# Side-chain swaps in a nanobody against a Listeria DUF3850 protein

The target is a DUF3850 domain-containing protein from Listeria.

Target sequence, possibly one domain of the protein: MCVIRAIHELKTEQAYFSEVWDGKKRFEIRKDDRNFAVDDTLVLREIQHHHYTGNCVLAKITYMTDFMQREGYKVLGIEIIANYSGLHEEYMELVKAIHGGGWRRSVQKEERRTTGNKRQQRRLFPRD

Starting nanobody, numbered sequentially along its chain: QVQLVESGGGLVQPGGSLRLSCAASGFTVENSIMAWFRQAPGKEREGVSWLIGPDGFATYVDSVKDRFTISRHNANNTVYLQMNMLKPEDTAIYYCAAADLEEAEEDNYSYQYWGQGTQVTVSS

Computed backbone of the complex, before any changes:
């Protein structure tokens, strides 16, 4: 059976990225604007000073819950597949090697409502 | 005031067992991601085990898989690490850590609370 898995690219600030890179953090908390599913792949891309550094972590979603989360947010349990430093597009070859041909890149839903009165509730680190 | 207090460490022979406890106050372990870390002499602190979500999904670093079991007892607000088949390589200070999901922000979130550690020594 051919299983199609999504690949989700997400920005991660350097301080939090290093914890995943070092294997200290096996979770992510994210707004689910991508239809996350268990067995999907995350590509966590490091950013610093508003720029991609070129480092990324490839991780598999192994668990997912919305427990204690605001509407639309998920806690993602993750297993680290690989740490990678290189050209942005080259991690896709690693994903192909791990999953074969059964993958697709997810598309972030466009549903930005910026009109409202509680903008101070927005994160310092926007989602990808 | 938030506090995590580890206990249950000690000296044990190879092949033995210990159960570590992490008693929490000031937050609810059921509403948190709970983790155990360890730091051996001269090494970096490393993750050992994680308990994620209300249904108790647990994960482990490969070197302790099938020997260690993380669990939670909500009534006494305590997390445990059952360590079986202990090896000299397991000798370390063990730390409990928590990421309180009630305090989670969008994206980029990490552990807020750490215990002071309990020593585990596995020696013949």
């Amino acid at each position: 059976m051919c299983v199609i898995r999504a690949i989700h690219e997400l920005k991660t600030e350097q301080a939090y990225f290093s914890e995943v890179w070092d294997g200290k953090k096996r979770f992510e908390i994210r707004k689910d604007d991508r239809n996350f599913a268990v067995d999907d792949t995350l590509v966590l891309r490091e950013i610093q000073h508003h720029h991609y550094t070129g480092n990324c972590v490839l991780a598999k979603i192994t668990y997912m819950t919305d427990f204690m989360q605001r509407e639309g947010y998920k806690v993602l349990g993750i297993e680290i597949i690989a740490n990678y430093s290189g050209l942005h597009e080259e991690y896709m070859e690693l994903v192909k090697a791990i999953h074969g041909g059964g993958w697709r890149r997810s598309v972030q839903k466009e549903e930005r409502r910026t009109t409202g009165n509680k903008r101070q509730q927005r994160r310092l680190f926007p989602r990808d | 005031q938030v506090q995590l207090v580890e206990s249950g460490g000690g000296l044990v022979q190879p092949g033995g067992s210990l159960r570590l406890s992490c008693a929490a106050s000031g937050f609810t372990v059921e509403n948190s991601i709970m983790a155990w870390f360890r730091q051996a002499p001269g090494k970096e602190r490393e993750g050992v085990s994680w308990l994620i979500g209300p249904d108790g999904f647990a994960t482990y670093v490969d070197s302790v898989k099938d020997r260690f079991t993380i669990s939670r007892h909500n009534a006494n607000n305590t997390v445990y690490l059952q360590m079986n088949m202990l090896k000299p390589e397991d000798t370390a200070i063990y730390y409990c850590a928590a990421a309180d999901l009630e305090e989670a922000e969008e994206d980029n979130y990490s552990y807020q609370y750490w215990g002071q550690g309990t020593q585990v020594t596995v020696s013949s």

Every structure and every effect reported here is a computed prediction, not a measurement.

1. The first mutant combines N31F and D107M. In the parent, the starting nanobody, CDR1's Asn31 rests against the target's Met68, and CDR3's Asp107 forms a salt bridge with the target's Arg30. The predicted change in binding is a decrease. Phe31 adds contact with the target's Phe67, while Met107 still touches Arg30 but has no charge to pair with it. The lost salt bridge may outweigh the extra packing, though neither swap is tested alone.

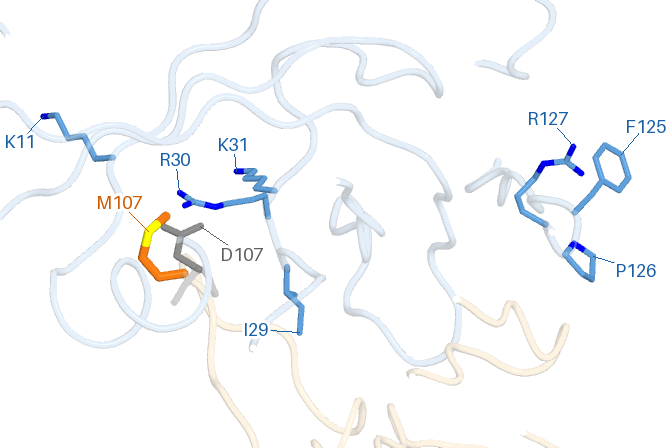
D107M near the target's Ile29, Arg30 and Lys31, with the old side chain gray, the new one orange and target residues blue. These views use one predicted model apiece and draw its polar contacts as dashes; the discussion ignores those that don't recur across predictions.

2. Next come I52L, F57Y and Y111D. In CDR2, Ile52 touches the target's Tyr63, and Phe57 lies against its Thr62 and Tyr63. CDR3's Tyr111 hydrogen-bonds to the backbone of the target's Lys24 and contacts Lys24 and Phe27. Predicted affinity turns out much lower, with no reliable binding geometry to inspect. Trading an aromatic ring for a short, charged aspartate is the harshest change and a plausible culprit.

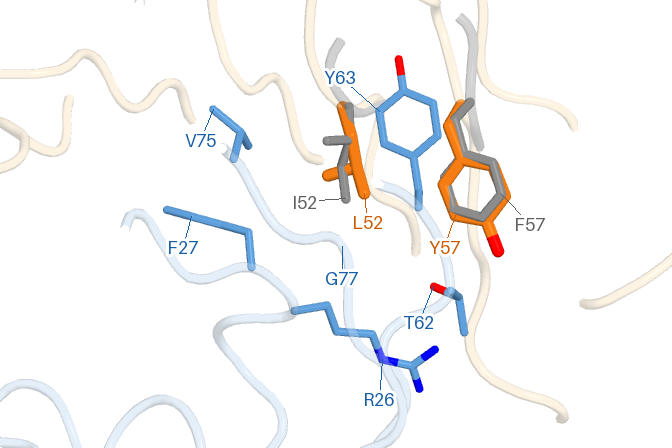
I52L and F57Y overlaid on the parent's pose, near the target's Phe27, Thr62 and Tyr63.

3. This mutant carries F57L, N108V and Y111W. The old residues meet the target at Thr62 and Tyr63 (Phe57), Tyr16 (Asn108), and Lys24 and Phe27 (Tyr111). The combination appears to compromise predicted binding severely, and the nanobody's placement becomes uncertain. Tryptophan is aromatic, but it is bulkier than tyrosine and lacks the hydroxyl, so it may not fit the same way.

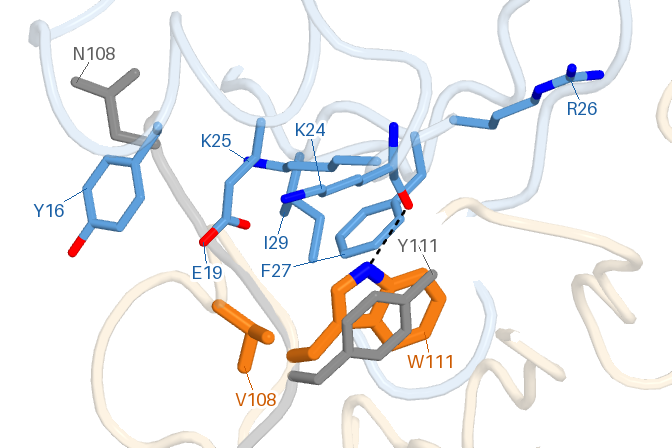
Y111W and N108V with the target's Tyr16, Lys24 and Phe27.

4. The swaps here are I52Y, E105G and D107E. Ile52 contacts the target's Tyr63, CDR3's Glu105 has no consistent partner, and Asp107 pairs with the target's Arg30. Modelled binding to the target is far lower, and no dependable complex emerges. Glutamate keeps the charge, but its extra length, a floppier loop at Gly105 or the bulk of Tyr52 could each be responsible.

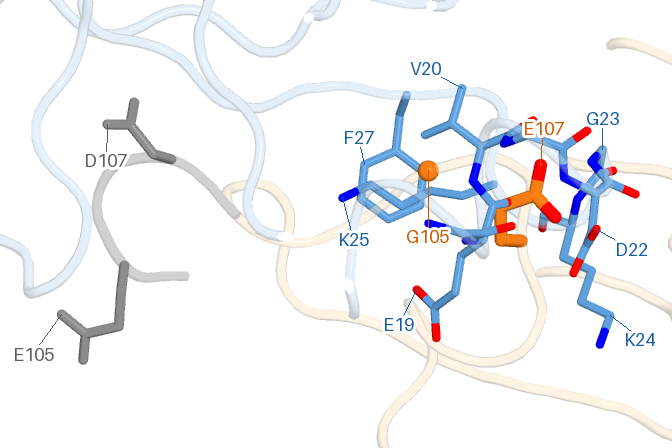
D107E and E105G overlaid on the parent's pose, with the target's Glu19, Lys24, Lys25 and Phe27.

5. Now take I52F, G53S and E106P. Ile52 sits against the target's Tyr63, and neighboring Gly53 only grazes Tyr63 and Thr65. In CDR3, Glu106 hydrogen-bonds to the target's Tyr73. The predicted association is favored over the parent's, so this mutant becomes the new parent. Phe52 spans the target's Phe27, Tyr63 and Gly77, while Ser53 makes a backbone hydrogen bond with Tyr63 and touches Phe67. Pro106 gives up the hydrogen bond but nestles against the target's Ile29, Arg70 and Tyr73. Fuller packing and a stiffer CDR3 are likely explanations, with the credit shared among the swaps.

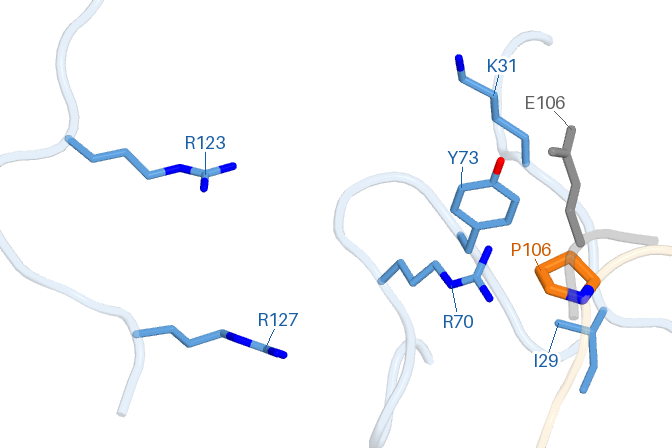
E106P with the target's Ile29, Arg70 and Tyr73.

6. F52L and F57L replace two CDR2 rings with leucine. Phe52 covers the target's Phe27, Tyr63 and Gly77, and Phe57 covers its Thr62 and Tyr63. The computed effect on binding is a steep decrease, leaving no trustworthy pose. Leucine is hydrophobic too, which suggests that this patch responds to the size and flat shape of at least one of the rings.

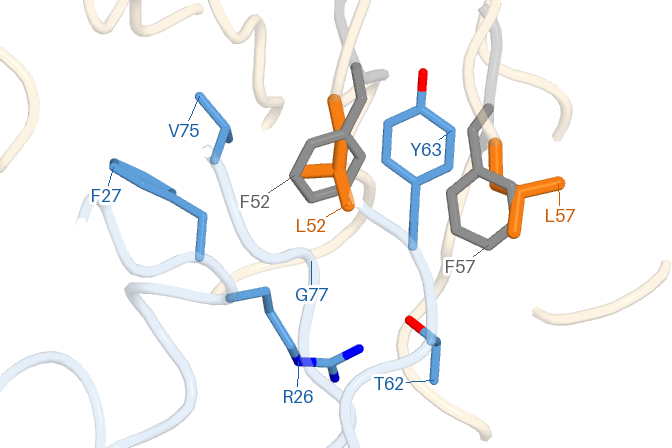
F52L and F57L with the target's Phe27, Thr62, Tyr63 and Gly77.

7. E102W and Y109W put two tryptophans into CDR3. Glu102 touches the target's Met68. Tyr109 lies on the target's Phe27 and Ile29 and makes a backbone hydrogen bond with Lys25. Expected affinity comes out far lower, and the complex cannot be placed with confidence. One of the large double rings may simply crowd the loop off the surface.

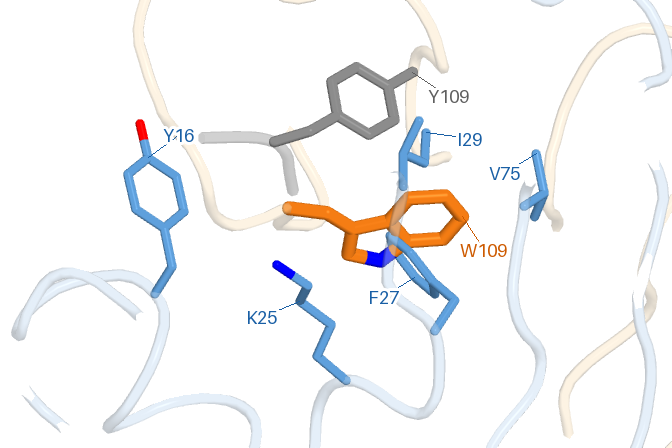
Y109W overlaid on the parent's pose, near the target's Lys25, Phe27 and Ile29.

8. This mutant has F57L, E105D and Y111Q. Phe57 and Tyr111 lie against the target's Tyr63 and Phe27 respectively, while Glu105 has no lasting contact. The set appears to weaken modelled binding greatly, with the docking left unresolved. Glutamine can still hydrogen-bond, but neither it nor leucine offers an aromatic face, which may be what is missing.

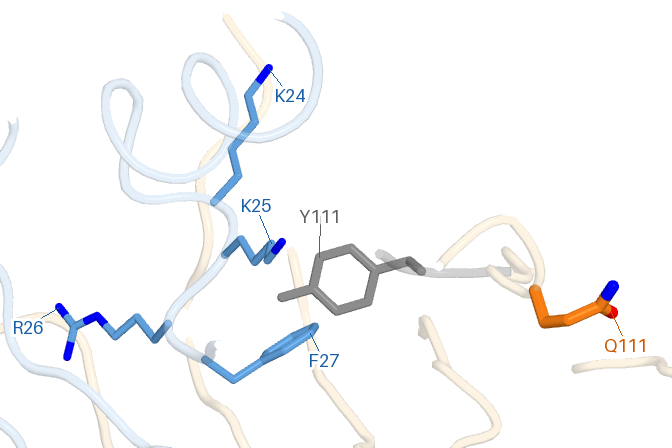
Y111Q overlaid on the parent's pose, beside the target's Lys24 and Phe27.

9. L101V, P106A and Y111R all fall in CDR3. On the target, Leu101 touches Met68, Pro106 meets Ile29, Arg70 and Tyr73, and Tyr111 engages Lys24 and Phe27. Predicted binding is much lower, and no convincing arrangement is found. Two side chains shrink, and arginine brings positive charge toward the target's Lys24, Lys25 and Arg26, so lost packing and repulsion could both contribute.

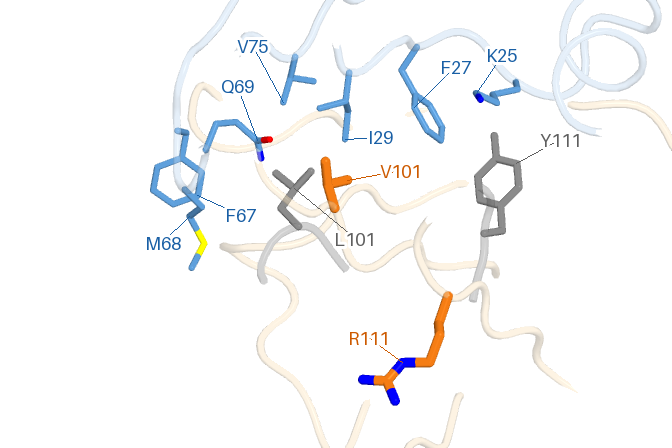
Y111R and L101V overlaid on the parent's pose, with the target's Lys25, Phe27, Met68 and Val75.

10. Next are P106D, N108G and S110M. Pro106 sits by the target's Ile29, Arg70 and Tyr73. Asn108 and Ser110 both touch the target's Tyr16, and Ser110 hydrogen-bonds to its Glu19. The computed association is about on par with that of the parent, which stays. Asp106 and Gly108 hardly reach the target, and Asp107 loses its backbone hydrogen bond with Ile29 and its salt bridge with Arg30. Met110 lies across the target's Tyr16, Glu19 and Lys25 and may compensate, but the contacts don't fully explain the tie.

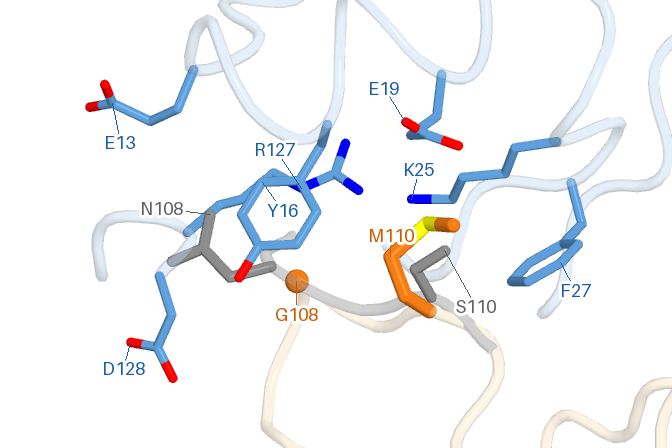
S110M and N108G with the target's Tyr16, Glu19 and Lys25.

11. Y109F and S110T remove a hydroxyl and add a methyl. Tyr109 rests on the target's Phe27 and Ile29, with a backbone hydrogen bond to Lys25, and Ser110 touches its Tyr16 and bonds to Glu19. The predicted change in binding is an increase, and both swaps are carried forward. Phe109 preserves the old contacts, and Thr110 keeps its hydrogen bond while also packing against Glu19. The nanobody's Trp50 gains contact with the target's Lys24. A slightly more hydrophobic, snugger fit that preserves the hydrogen bonds may explain the gain.

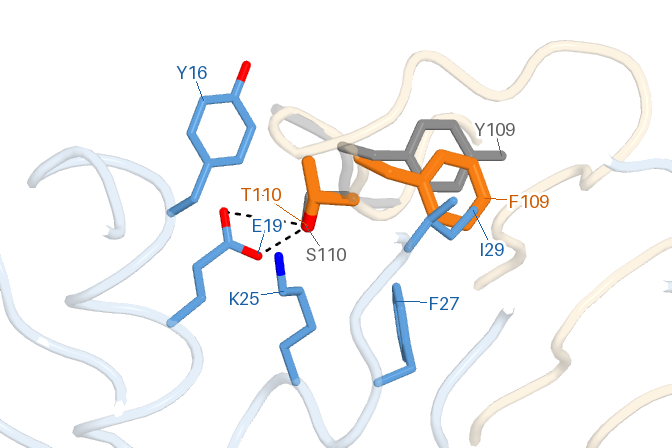
Y109F and S110T with the target's Tyr16, Glu19, Lys25, Phe27 and Ile29.

12. This mutant combines N31D, W50N and T59P. Asn31 touches the target's Met68. In CDR2, Trp50 hydrogen-bonds to the backbone of the target's Lys24 and leans on Lys24 and Arg26, while Thr59 just brushes Arg26. Modelled affinity turns out far lower, without a credible pose. Asparagine probably cannot replace tryptophan's broad surface, and proline may distort the strand around position 59.

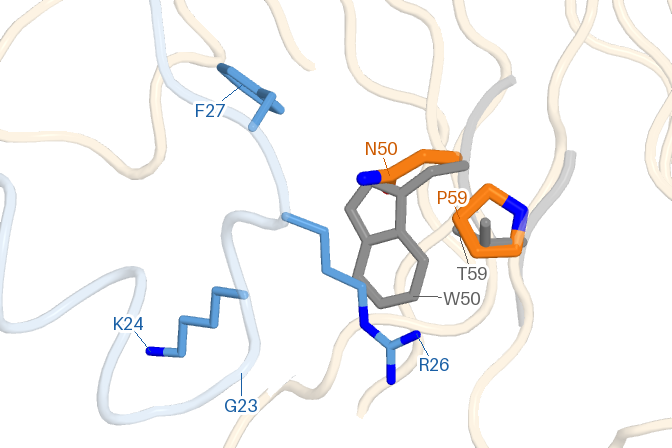
W50N and T59P overlaid on the parent's pose, near the target's Lys24 and Arg26.

13. With N31L and F109S, the residues replaced are Asn31, beside the target's Met68, and Phe109, on its Phe27 and Ile29. The pair appears to undermine predicted binding heavily, and the binding mode is unclear. Serine could still make the backbone hydrogen bond, but it would probably leave that hydrophobic patch uncovered.

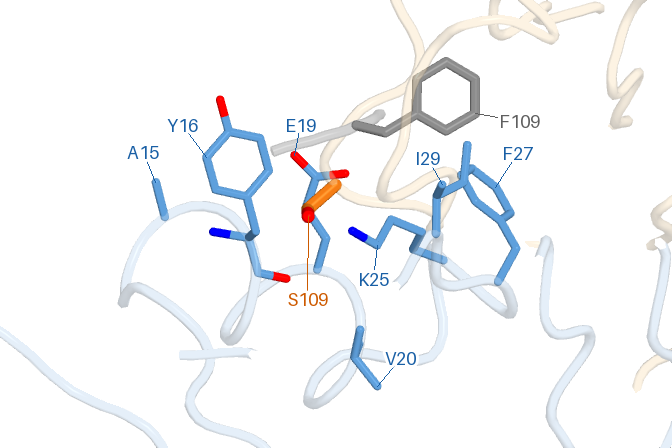
F109S overlaid on the parent's pose, with the target's Lys25, Phe27 and Ile29.

14. Here the swaps are P106W and D107T. Pro106 contacts the target's Ile29, Arg70 and Tyr73, and Asp107 shares a backbone-to-backbone hydrogen bond with Ile29. Computed binding to the target is lower. Trp106 reaches the same residues as proline, but Thr107 loses the bond and only skims the target's Tyr16. The nanobody's Glu105 also loses a salt bridge it makes with the target's Arg70 in this parent. The loop seems to shift at the expense of its polar contacts.

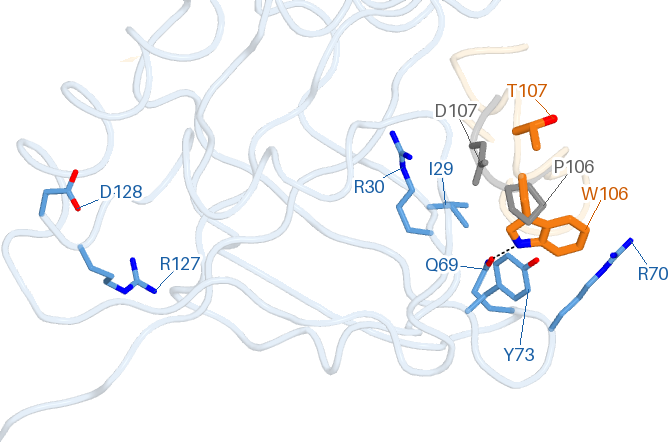
P106W and D107T with the target's Ile29, Arg30, Arg70 and Tyr73.

15. F52R and S53G revisit CDR2. Phe52 lies across the target's Phe27, Tyr63 and Gly77, and Ser53 touches Phe67 and makes a backbone hydrogen bond with Tyr63. The predicted association is strongly disfavored relative to the parent's, with no well-defined complex. Since the starting nanobody manages with glycine at 53, suspicion falls mainly on pushing a charged arginine into a hydrophobic patch.

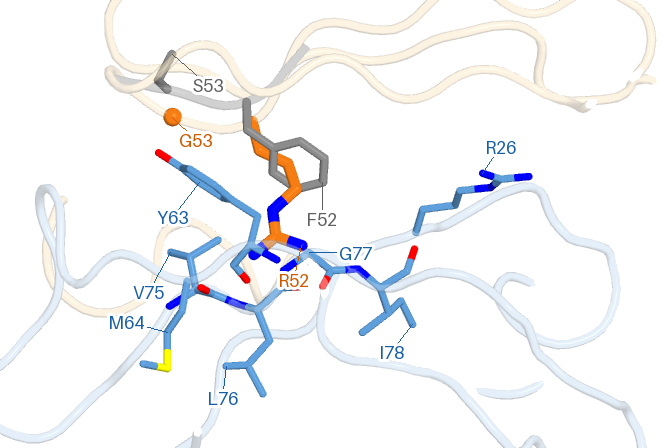
F52R and S53G overlaid on the parent's pose, near the target's Tyr63, Val75 and Gly77.

16. W50E and Y111Q change two aromatic residues that both touch the target's Lys24 and hydrogen-bond to its backbone. The expected effect on binding is a large decrease, and the model offers no secure placement. Glutamate might seem a natural partner for the target's Lys24 and Arg26, but here charge and polarity apparently cannot stand in for the two rings.

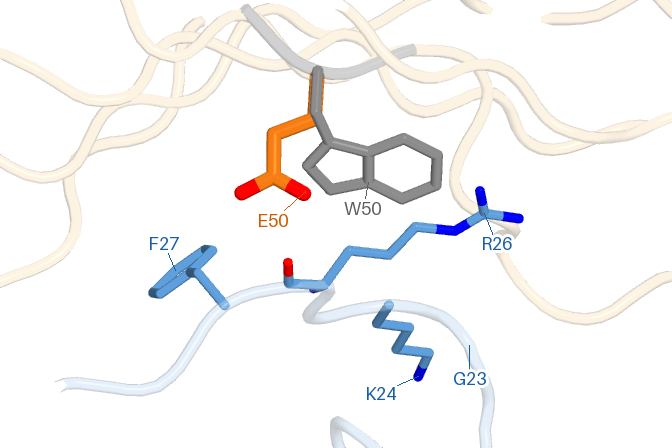
W50E overlaid on the parent's pose, beside the target's Lys24 and Arg26.

17. This mutant carries I33Y, P54V and D55N. CDR1's Ile33 touches the target's Phe27. In CDR2, Pro54 rests on the target's Thr65 and Phe67, and Asp55 hydrogen-bonds to its Tyr63. Predicted affinity ends up much lower, and the pose is too uncertain to interpret. Tyrosine may be too big at 33, or the CDR2 turn may depend on proline's rigidity or aspartate's hydrogen bonding.

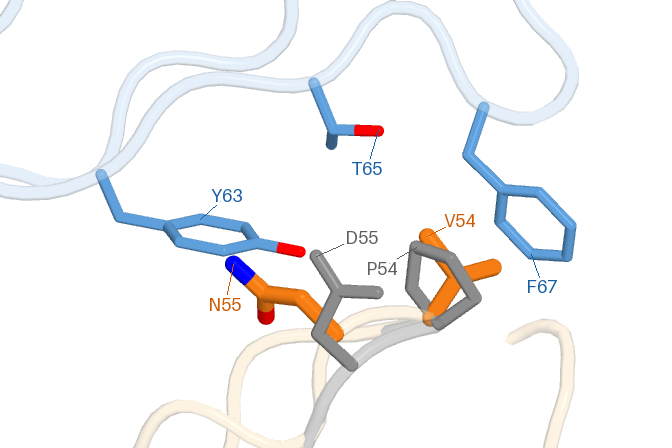
P54V and D55N overlaid on the parent's pose, with the target's Tyr63, Thr65 and Phe67.

18. D55Y and F109Y introduce two tyrosines. Asp55 touches and hydrogen-bonds to the target's Tyr63, and Phe109 covers its Phe27 and Ile29. The pair appears to reduce modelled binding sharply. Tyr55 loses the hydrogen bond and scarcely meets Tyr63. Tyr109 keeps its backbone bond and the Ile29 contact but slips off Phe27, while the nanobody's Asn31 picks up the target's Phe67. Earlier parents accommodate Tyr109, so D55Y is the likelier cause.

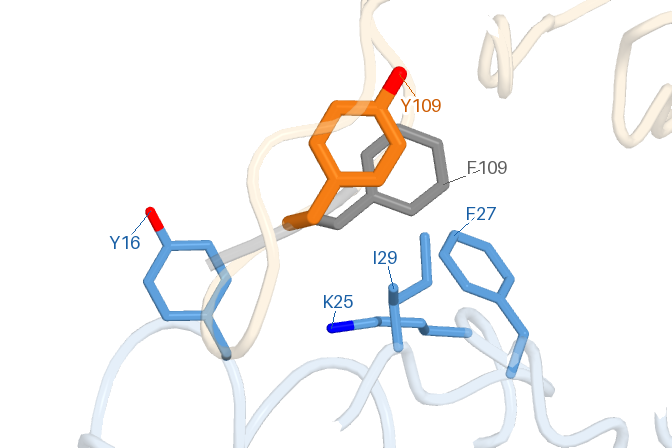
F109Y with the target's Lys25, Phe27 and Ile29.

The best design overall is mutant 11, which carries I52F, G53S, E106P, Y109F and S110T. It is predicted to bind far better than the starting nanobody, with a confidently modelled interface.

Final sequence: QVQLVESGGGLVQPGGSLRLSCAASGFTVENSIMAWFRQAPGKEREGVSWLFSPDGFATYVDSVKDRFTISRHNANNTVYLQMNMLKPEDTAIYYCAAADLEEAEPDNFTYQYWGQGTQVTVSS

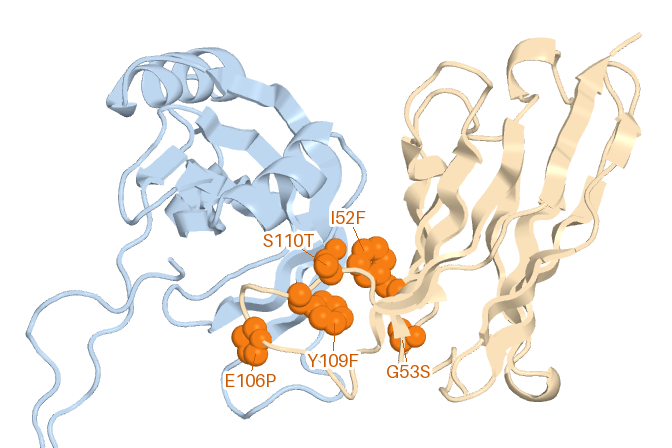
The final complex, with the target pale blue, the nanobody pale orange and the side chains that differ from the start as orange spheres.

So what does this target want? Because the swaps come in groups, the lessons for single positions are inferences. The predictions favor aromatic cover for the target's Phe27, Ile29 and Tyr63, supplied by the nanobody's Phe52, Phe57 and Phe109. They also favor keeping Trp50 and Tyr111, which combine broad packing with hydrogen bonds to the backbone of the target's Lys24. Every mutant that replaces the nanobody's Trp50, Phe57 or Tyr111 fares far worse.

Around these rings, the predictions favor compact residues: serine at 53 and aspartate at 55 for hydrogen bonds with the target's Tyr63, threonine at 110 for its Glu19, and aspartate at 107, whose backbone pairs with its Ile29. Proline suits 106, although the stretch from 106 to 110 tolerates one quite different combination.

The things to avoid are trading the rings for small, aliphatic or charged side chains, enlarging 109 or 111 to tryptophan, and adding bulk that costs an existing hydrogen bond or salt bridge.